The target is an ArnR1-like winged helix-turn-helix domain-containing protein from the TACK group.

Target sequence: MRPDIIVIARILDALYNEGRMKKTHLQMASRLNYPAFIKYIEWLQEKKLVRLIEDKDGEYLELTQQGRESYERVVTWLKDYLGKL

Starting nanobody (VHH), numbered sequentially from its first residue: QVQLVESGGGLVQAGGSLRLSCAASGSTFSDYAVGWYRQAPGKQRDFLAVISNNGNTLYADSVKGRFTISRDNAKNTAYLQMNSLKVEDTAVYYCAAIDVDDIGPLYWGQGTQVTVSS

Predicted complex (target, then binder):
Amino acid sequence: MRPDIIVIARILDALYNEGRMKKTHLQMASRLNYPAFIKYIEWLQEKKLVRLIEDKDGEYLELTQQGRESYERVVTWLKDYLGKL
Amino acid sequence: QVQLVESGGGLVQAGGSLRLSCAASGSTFSDYAVGWYRQAPGKQRDFLAVISNNGNTLYADSVKGRFTISRDNAKNTAYLQMNSLKVEDTAVYYCAAIDVDDIGPLYWGQGTQVTVSS
Repeated sequence: MRPDIIVIARILDALYNEGRMKKTHLQMASRLNYPAFIKYIEWLQEKKLVRLIEDKDGEYLELTQQGRESYERVVTWLKDYLGKL
Repeated sequence: QVQLVESGGGLVQAGGSLRLSCAASGSTFSDYAVGWYRQAPGKQRDFLAVISNNGNTLYADSVKGRFTISRDNAKNTAYLQMNSLKVEDTAVYYCAAIDVDDIGPLYWGQGTQVTVSS
């Protein structure tokens, strides 16, 4: 898969602002169909930018520390248009 | 790791056009996304446009319809076509790139001056 930085930025931005999110909520924020969303999440996990957390209410996704650092670099690149992702 | 060099700036009359180039060396350009920015004296650096590693684009509202970002991976170059230029477009224009594979640091060019006369 060749991930698109704009899609990556949308996912990182959603997690940064929300803290942690259920898969369904994050998929909606990403604007991806389910097969594409799963491929992006697998890529993000392989790069250690996102991790899965299991809670009594189910599974959540959140940024790792490395994911927060990557988000900060993306913010520098896209600062004025993060809200329009 | 990547080096970027902007070119194509200069003096142009209002209503005119310029094409800026951002030439990359030192890395595989197709792994990078590229953005264009500008800074007028005494002002903050403004975002203008980006083109993703896959060719998807976003534009600032202030330039949408007048500016077009594009890329040619075979030439390791991104472009900013600027049409209908206005005096307020006068600034130093910068390109910047980010490695998508590891969401690496931003790499900046040196800038090229664009001056629009009325």

The structures discussed here were all predicted, and each binding outcome was scored from those predicted complexes; nothing was measured.

### Design 1: S52T + V100P

The first design was compared with the starting nanobody, which served as the reference. It carried two mutations, S52T in CDR2 and V100P in CDR3. Computed binding went down, and the reference was kept. S52 had hydrogen-bonded to target D4 and packed against I6; T52 preserved both contacts. V100 had touched P3 and I5, whereas P100 reached only P3. Elsewhere, the backbone bond from S30 to R2 was lost, as were A33's contact with I5 and N53's bond to the I5 backbone. Since threonine kept its polar role, the thinner contact around I5 was the likelier cause, though the two mutations were not separated.

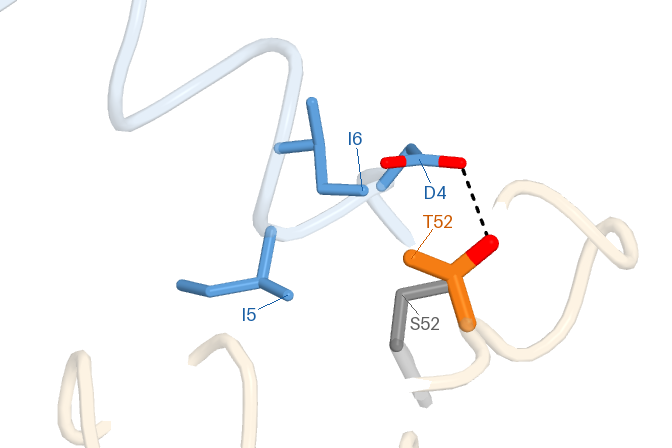
Close-up of S52T near target residues D4, I5 and I6, with the old side chain in gray, the new one in orange and the target's residues in blue. Here and below, any dashes link polar atoms that lie close in one sampled model; a bond that most other predictions lack is treated as absent in the text.

### Design 2: A33F + N53H

This design combined A33F in CDR1 with N53H in CDR2. Predicted affinity decreased sharply, and neither mutation was carried forward. In the reference, the small A33 packed against target I5 and W77, and the side chain of N53 hydrogen-bonded to the backbone of P3 and I5. The variant could not be placed reliably, so its new contacts remain unknown. Phenylalanine is far larger than alanine, and crowding at position 33 may have contributed, but the histidine could equally have been at fault.

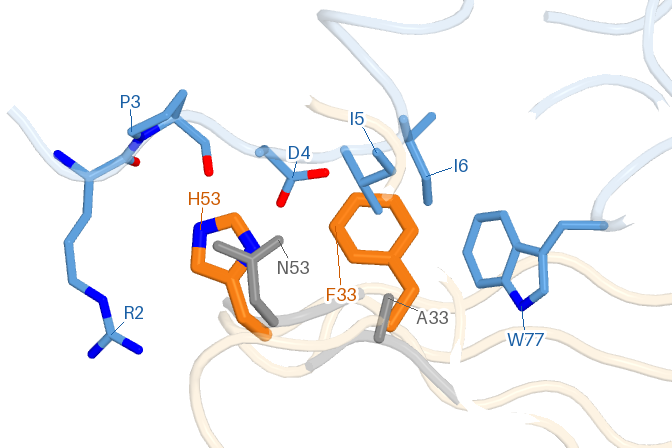
Close-up of A33F and N53H, laid onto the earlier design's pose, near target residues R2, P3, D4, I5, I6 and W77.

### Design 3: S30V + A33G

Both mutations, S30V and A33G, fell in CDR1. Computed binding went up, and the pair was carried into a new reference. The contacts did not explain the gain. S30 had made a backbone hydrogen bond to target R2, while V30 held no lasting contact with the target. A33 had packed against I5 and W77, and G33 only grazed them. Glycine's lack of a side chain may have eased the fit beside W77, but this is conjecture, and the share owed to each mutation is unknown.

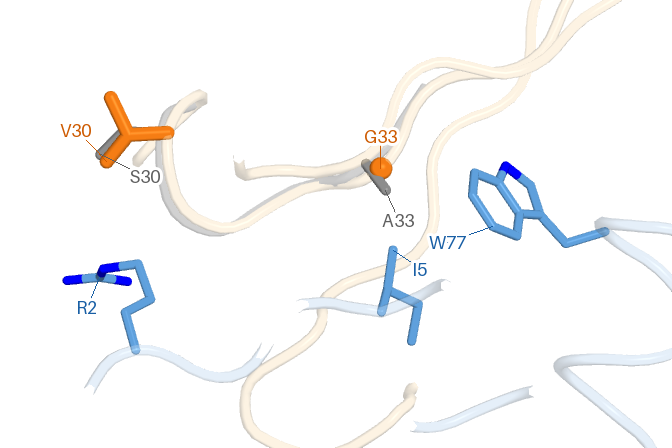
Close-up of A33G and S30V near target residues R2, I5 and W77.

### Design 4: I98Y + I103Y

Two CDR3 isoleucines were replaced by tyrosine in this design, I98Y + I103Y. Predicted affinity fell heavily, and the reference stayed in place. Y98 still packed against target V74 and W77, but exchanged R73 for I5. Y103 kept S70 and gained I8, L12 and V74, while losing I5 and its backbone hydrogen bond to R73. Nearby, L58 moved from I6 to L85, and L106 lost T76. More contacts at position 103 therefore did not bring better computed binding. One plausible reason is that tyrosine, larger than isoleucine and bearing a polar hydroxyl, suited this mostly nonpolar surface less well.

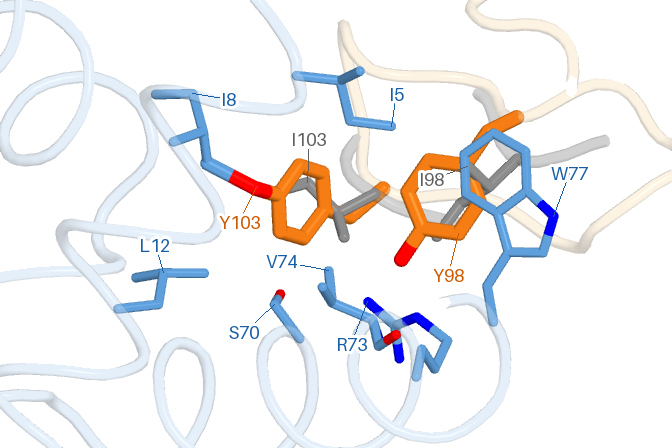
Close-up of I103Y and I98Y near target residues I5, I8, L12, S70, R73, V74 and W77.

### Design 5: D102H + G104F

This design changed two further CDR3 positions, D102H and G104F. Computed binding went up, and both mutations joined the reference. D102 had made only marginal contact with target S70 and R73, and H102 made none that lasted. The larger change was at position 104. G104 had hardly met R73, whereas F104 packed against I5, I8, L12, W43, L49, S70 and V74 and formed a backbone hydrogen bond to R73. V100 also gained W43, and I103 exchanged S70 for K47. The gain probably came from the aromatic ring covering a largely nonpolar patch, although a contribution from H102 cannot be excluded.

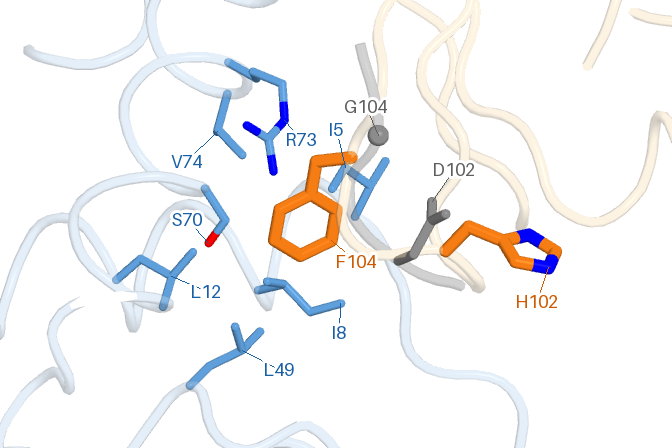
Close-up of G104F and D102H near target residues I5, I8, L12, L49, S70, R73 and V74.

### Design 6: N53F + L106R

Here N53F in CDR2 was joined by L106R in CDR3. The design lost a great deal of computed binding, and the reference was retained. The side chain of N53 had hydrogen-bonded to the backbone of target P3 and I5; F53 instead packed against R2, P3 and D4. L106 had packed against T76 and W77, but R106 held no stable contact. The whole pose moved, and framework residue Y37 lost its bond to the W77 backbone. Phenylalanine's side chain cannot form hydrogen bonds like asparagine's, which may account for part of the loss, as may the charged arginine replacing a nonpolar leucine.

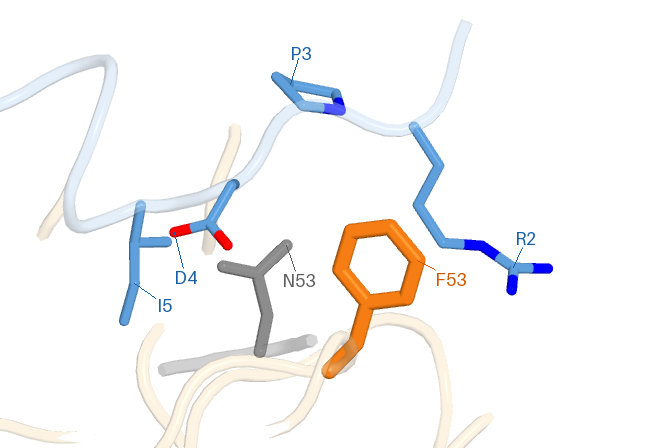
Close-up of N53F near target residues R2, P3, D4 and I5.

### Design 7: Y59N + V100P

This design paired Y59N in CDR2 with another test of V100P in CDR3. Predicted affinity decreased by a wide margin, so the reference did not change. Position 59 offered little explanation, because tyrosine and asparagine alike made only fleeting contact with target Y81. V100 had packed against I5 and W43; P100 kept W43 and lost I5. As in Design 1, proline held less of the nonpolar surface than valine, a likely factor in the decline. That single lost contact seems small beside so large a drop, however, and much of the result remains unexplained.

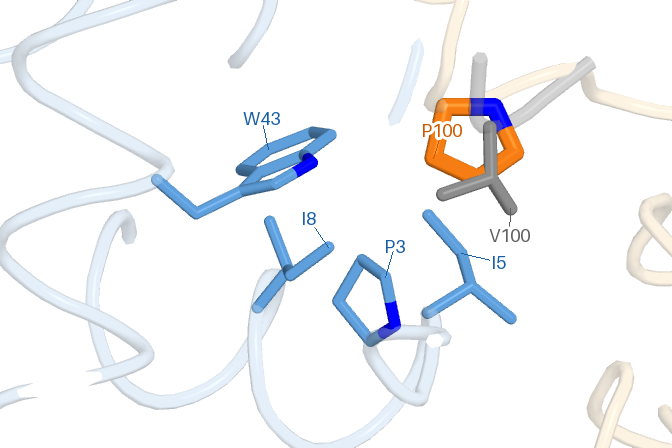
Close-up of V100P near target residues P3, I5, I8 and W43.

### Design 8: N53H + V100P

N53H in CDR2 and V100P in CDR3, each seen before with a different partner, were combined here. Computed binding went down steeply, and neither was adopted. The reference had N53 bonded through its side chain to the backbone of target P3 and I5, and V100 packed against I5 and W43. No trustworthy arrangement emerged for the variant, so the fate of those contacts cannot be stated. Histidine is bulkier than asparagine and may have disturbed the polar fit, but the pairing leaves the cause open.

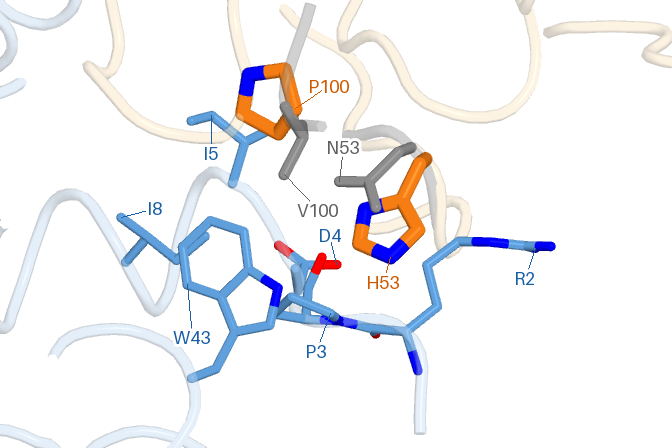
Close-up of N53H and V100P, laid onto the earlier design's pose, near target residues R2, P3, D4, I5, I8 and W43.

### Design 9: S52Y + N53F

Two neighboring CDR2 residues became aromatic in this design, S52Y + N53F. Predicted affinity decreased greatly, and the reference remained as it was. S52 had hydrogen-bonded to target D4 and packed against I6, while N53 had bonded to the backbone of P3 and I5. The model gave no dependable position for the variant. Two bulky rings in place of two small polar side chains may have been too much for this part of the interface, though the prediction does not show which was more harmful.

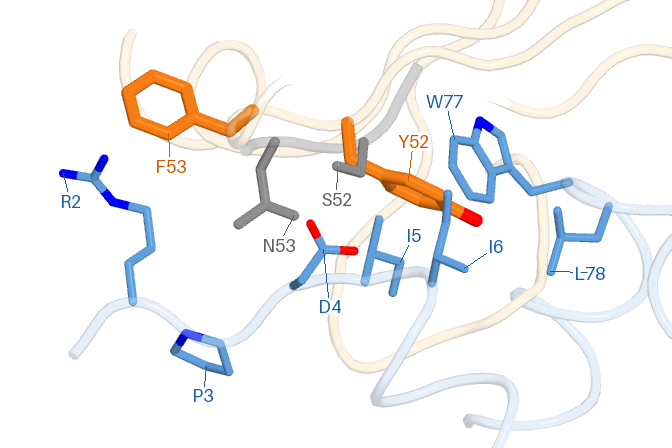
Close-up of S52Y and N53F, laid onto the earlier design's pose, near target residues R2, P3, D4, I5, I6, W77 and L78.

### Design 10: V30S + F104G

V30S in CDR1 and F104G in CDR3 restored the starting residues at two positions, while G33 and H102 stayed. Computed binding went down, and V30 and F104 were kept in the reference. V30 had packed against target R2, a contact S30 did not make. F104 had covered I5, I8, L12, W43, L49, S70 and V74, but G104 merely brushed W77. V50 also lost W77. Glycine has no side chain with which to cover the nonpolar patch, the likeliest reason for the decline, although the change at position 30 may have added to it.

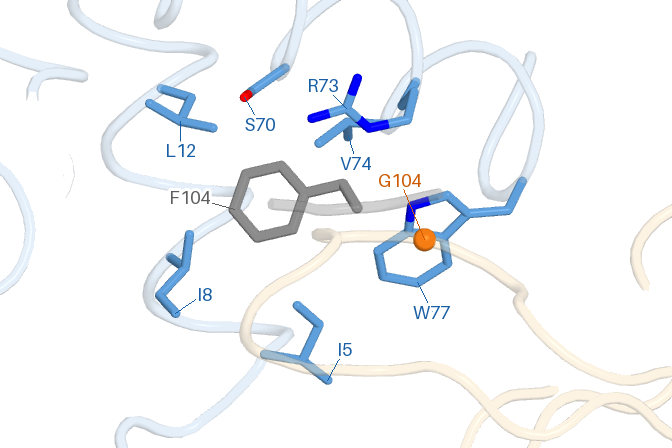
Close-up of F104G near target residues I5, I8, L12, S70, R73, V74 and W77.

### Design 11: F104W + P105A

Adjacent CDR3 residues were changed in this design, F104W + P105A. Predicted affinity dropped severely, and the reference was left alone. W104 kept the backbone hydrogen bond to target R73, but packed only against Q66 and lost F104's entire set of packing contacts. P105 had barely met R73, and A105 had no stable contact. D101 also lost its backbone bond to K47. Tryptophan is larger than phenylalanine and was probably too big for the same site, though P105A may have played a part.

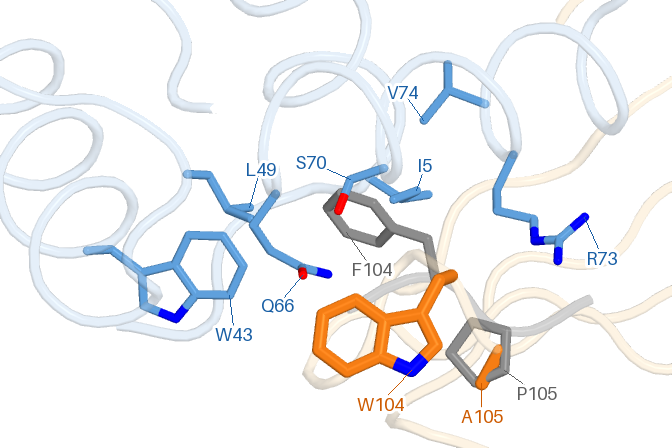
Close-up of F104W and P105A near target residues I5, W43, L49, Q66, S70, R73 and V74.

### Design 12: N53M + I98L

This design joined N53M in CDR2 to I98L in CDR3. Computed binding went down by a large amount, and neither mutation was kept. L98 packed against target I5, V74 and W77, just as I98 had. N53 had hydrogen-bonded to the backbone of P3 and I5, but M53 only packed against I5. F104 also lost W43. Methionine's nonpolar side chain could not replace asparagine's hydrogen bonds, which probably mattered, but an effect of the leucine cannot be ruled out.

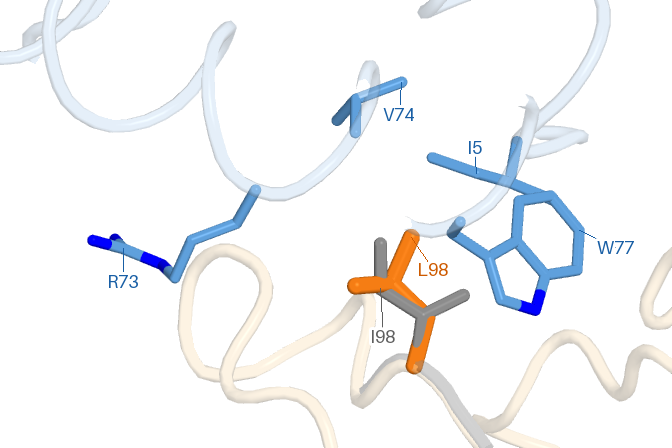
Close-up of I98L near target residues I5, R73, V74 and W77.

### Design 13: V50Y + N53K

Both mutations, V50Y and N53K, lay in CDR2. Predicted affinity decreased markedly, and the reference was unchanged. V50 had packed against target W77 and L78, and N53 had bonded to the backbone of P3 and I5. The variant's placement was too uncertain to show what replaced these contacts. Tyrosine is much larger than valine and may have crowded W77, but lysine's charge and length offer another possible explanation.

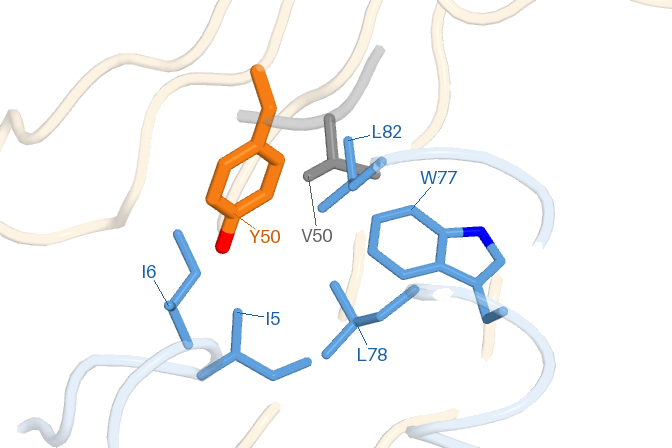
Close-up of V50Y near target residues I5, I6, W77, L78 and L82.

### Design 14: S52R + N54S

Two polar CDR2 residues were exchanged here, S52R + N54S. The design showed a large loss of computed binding and was not carried forward. S52 had hydrogen-bonded to target D4 and packed against I6; N54 had bonded through its side chain to the R2 backbone and packed against D4. No credible pose was obtained. Arginine's positive charge could in principle suit D4, but its length may have been too great for a site that held serine. The shorter S54 may also have weakened the interface.

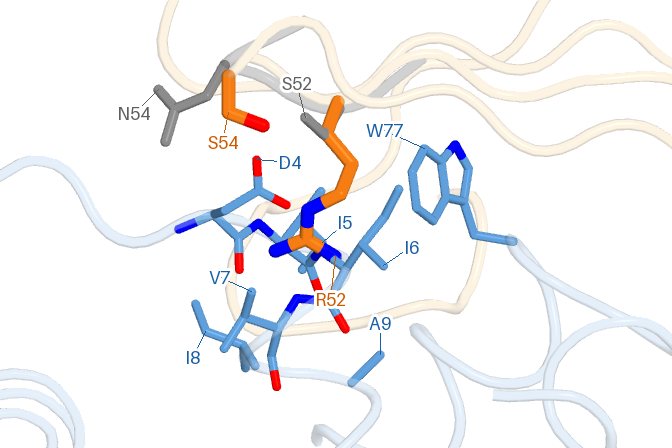
Close-up of S52R and N54S, laid onto the earlier design's pose, near target residues D4, I5, I6, V7, I8, A9 and W77.

### Design 15: V34K + S52W

V34K in CDR1 was combined with S52W in CDR2. Predicted affinity fell far below that of the reference, which was retained. V34 had made only slight contact with target W77, while S52 had bonded to D4 and packed against I6. The modelled position of the variant could not be relied on. Large size at position 52 was again a plausible problem, as was a charged lysine replacing nonpolar valine; the data do not separate them.

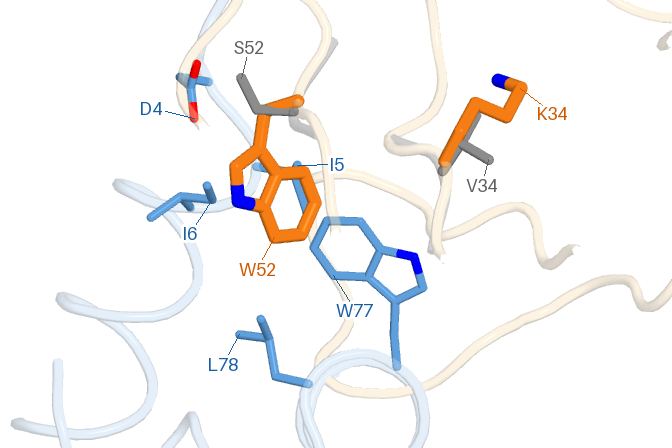
Close-up of S52W and V34K, laid onto the earlier design's pose, near target residues D4, I5, I6, W77 and L78.

### Design 16: G33I + L106N

The mutations were G33I in CDR1 and L106N in CDR3. Computed binding went down strongly, and the reference stood. I33 packed against target I5 and W77, which G33 had only grazed, yet this added contact brought no net benefit. L106 had packed against T76 and W77, whereas N106 scarcely touched R73 and W77. Framework residue F47 also lost L78 and K79. Polar asparagine was probably a poor substitute for leucine beside W77, but the bulk added at position 33 may also have been costly.

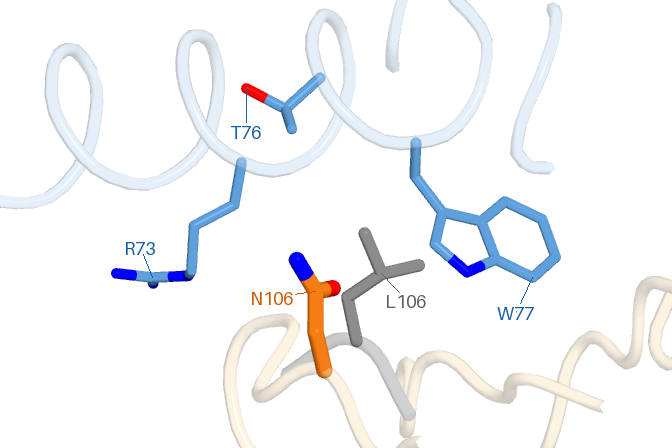
Close-up of L106N near target residues R73, T76 and W77.

### Final design

The best design carried S30V + A33G + D102H + G104F, and its predicted affinity was far higher than that of the starting nanobody.

Final sequence: QVQLVESGGGLVQAGGSLRLSCAASGSTFVDYGVGWYRQAPGKQRDFLAVISNNGNTLYADSVKGRFTISRDNAKNTAYLQMNSLKVEDTAVYYCAAIDVDHIFPLYWGQGTQVTVSS

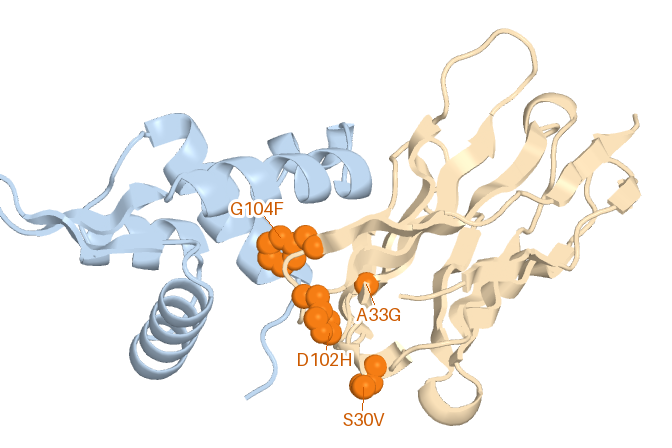
The whole final complex, with the target in pale blue, the binder in pale orange and the side chains that differ from the start shown as orange spheres.

### What this target wants from a binder

The predictions favored a nonpolar CDR3 set against the target's I5, I8, L12, W43, L49, V74 and W77. Phenylalanine at position 104 was the central feature: glycine left the patch uncovered and tryptophan lost the packing, although each was tested with a partner mutation. Isoleucine at 98 and 103, valine at 100 and leucine at 106 completed this surface. Tyrosine at 98 and 103 together, proline at 100, and arginine or asparagine at 106 all appeared in weaker designs. Leucine at 98 remains unresolved, since it kept the contacts but was paired with N53M.

CDR2 called for small or medium polar side chains facing the stretch from R2 to I5. Asparagine at 53 was the most consistent case, as every design with histidine, phenylalanine, methionine or lysine there fell sharply, though never as a single mutation. Serine at 52 is best kept small: threonine preserved its contacts, while designs with tyrosine, arginine or tryptophan fared much worse. Asparagine at 54 also appears worth keeping.

In CDR1, glycine at 33 is the favored choice, and phenylalanine or isoleucine there is best avoided. Valine at 30 is reasonable, but its separate value is unproven. The acidic residues D31, D61 and D101, modelled in salt bridges with target R2, K84 and K47, were never mutated; keeping them is sensible, but untested.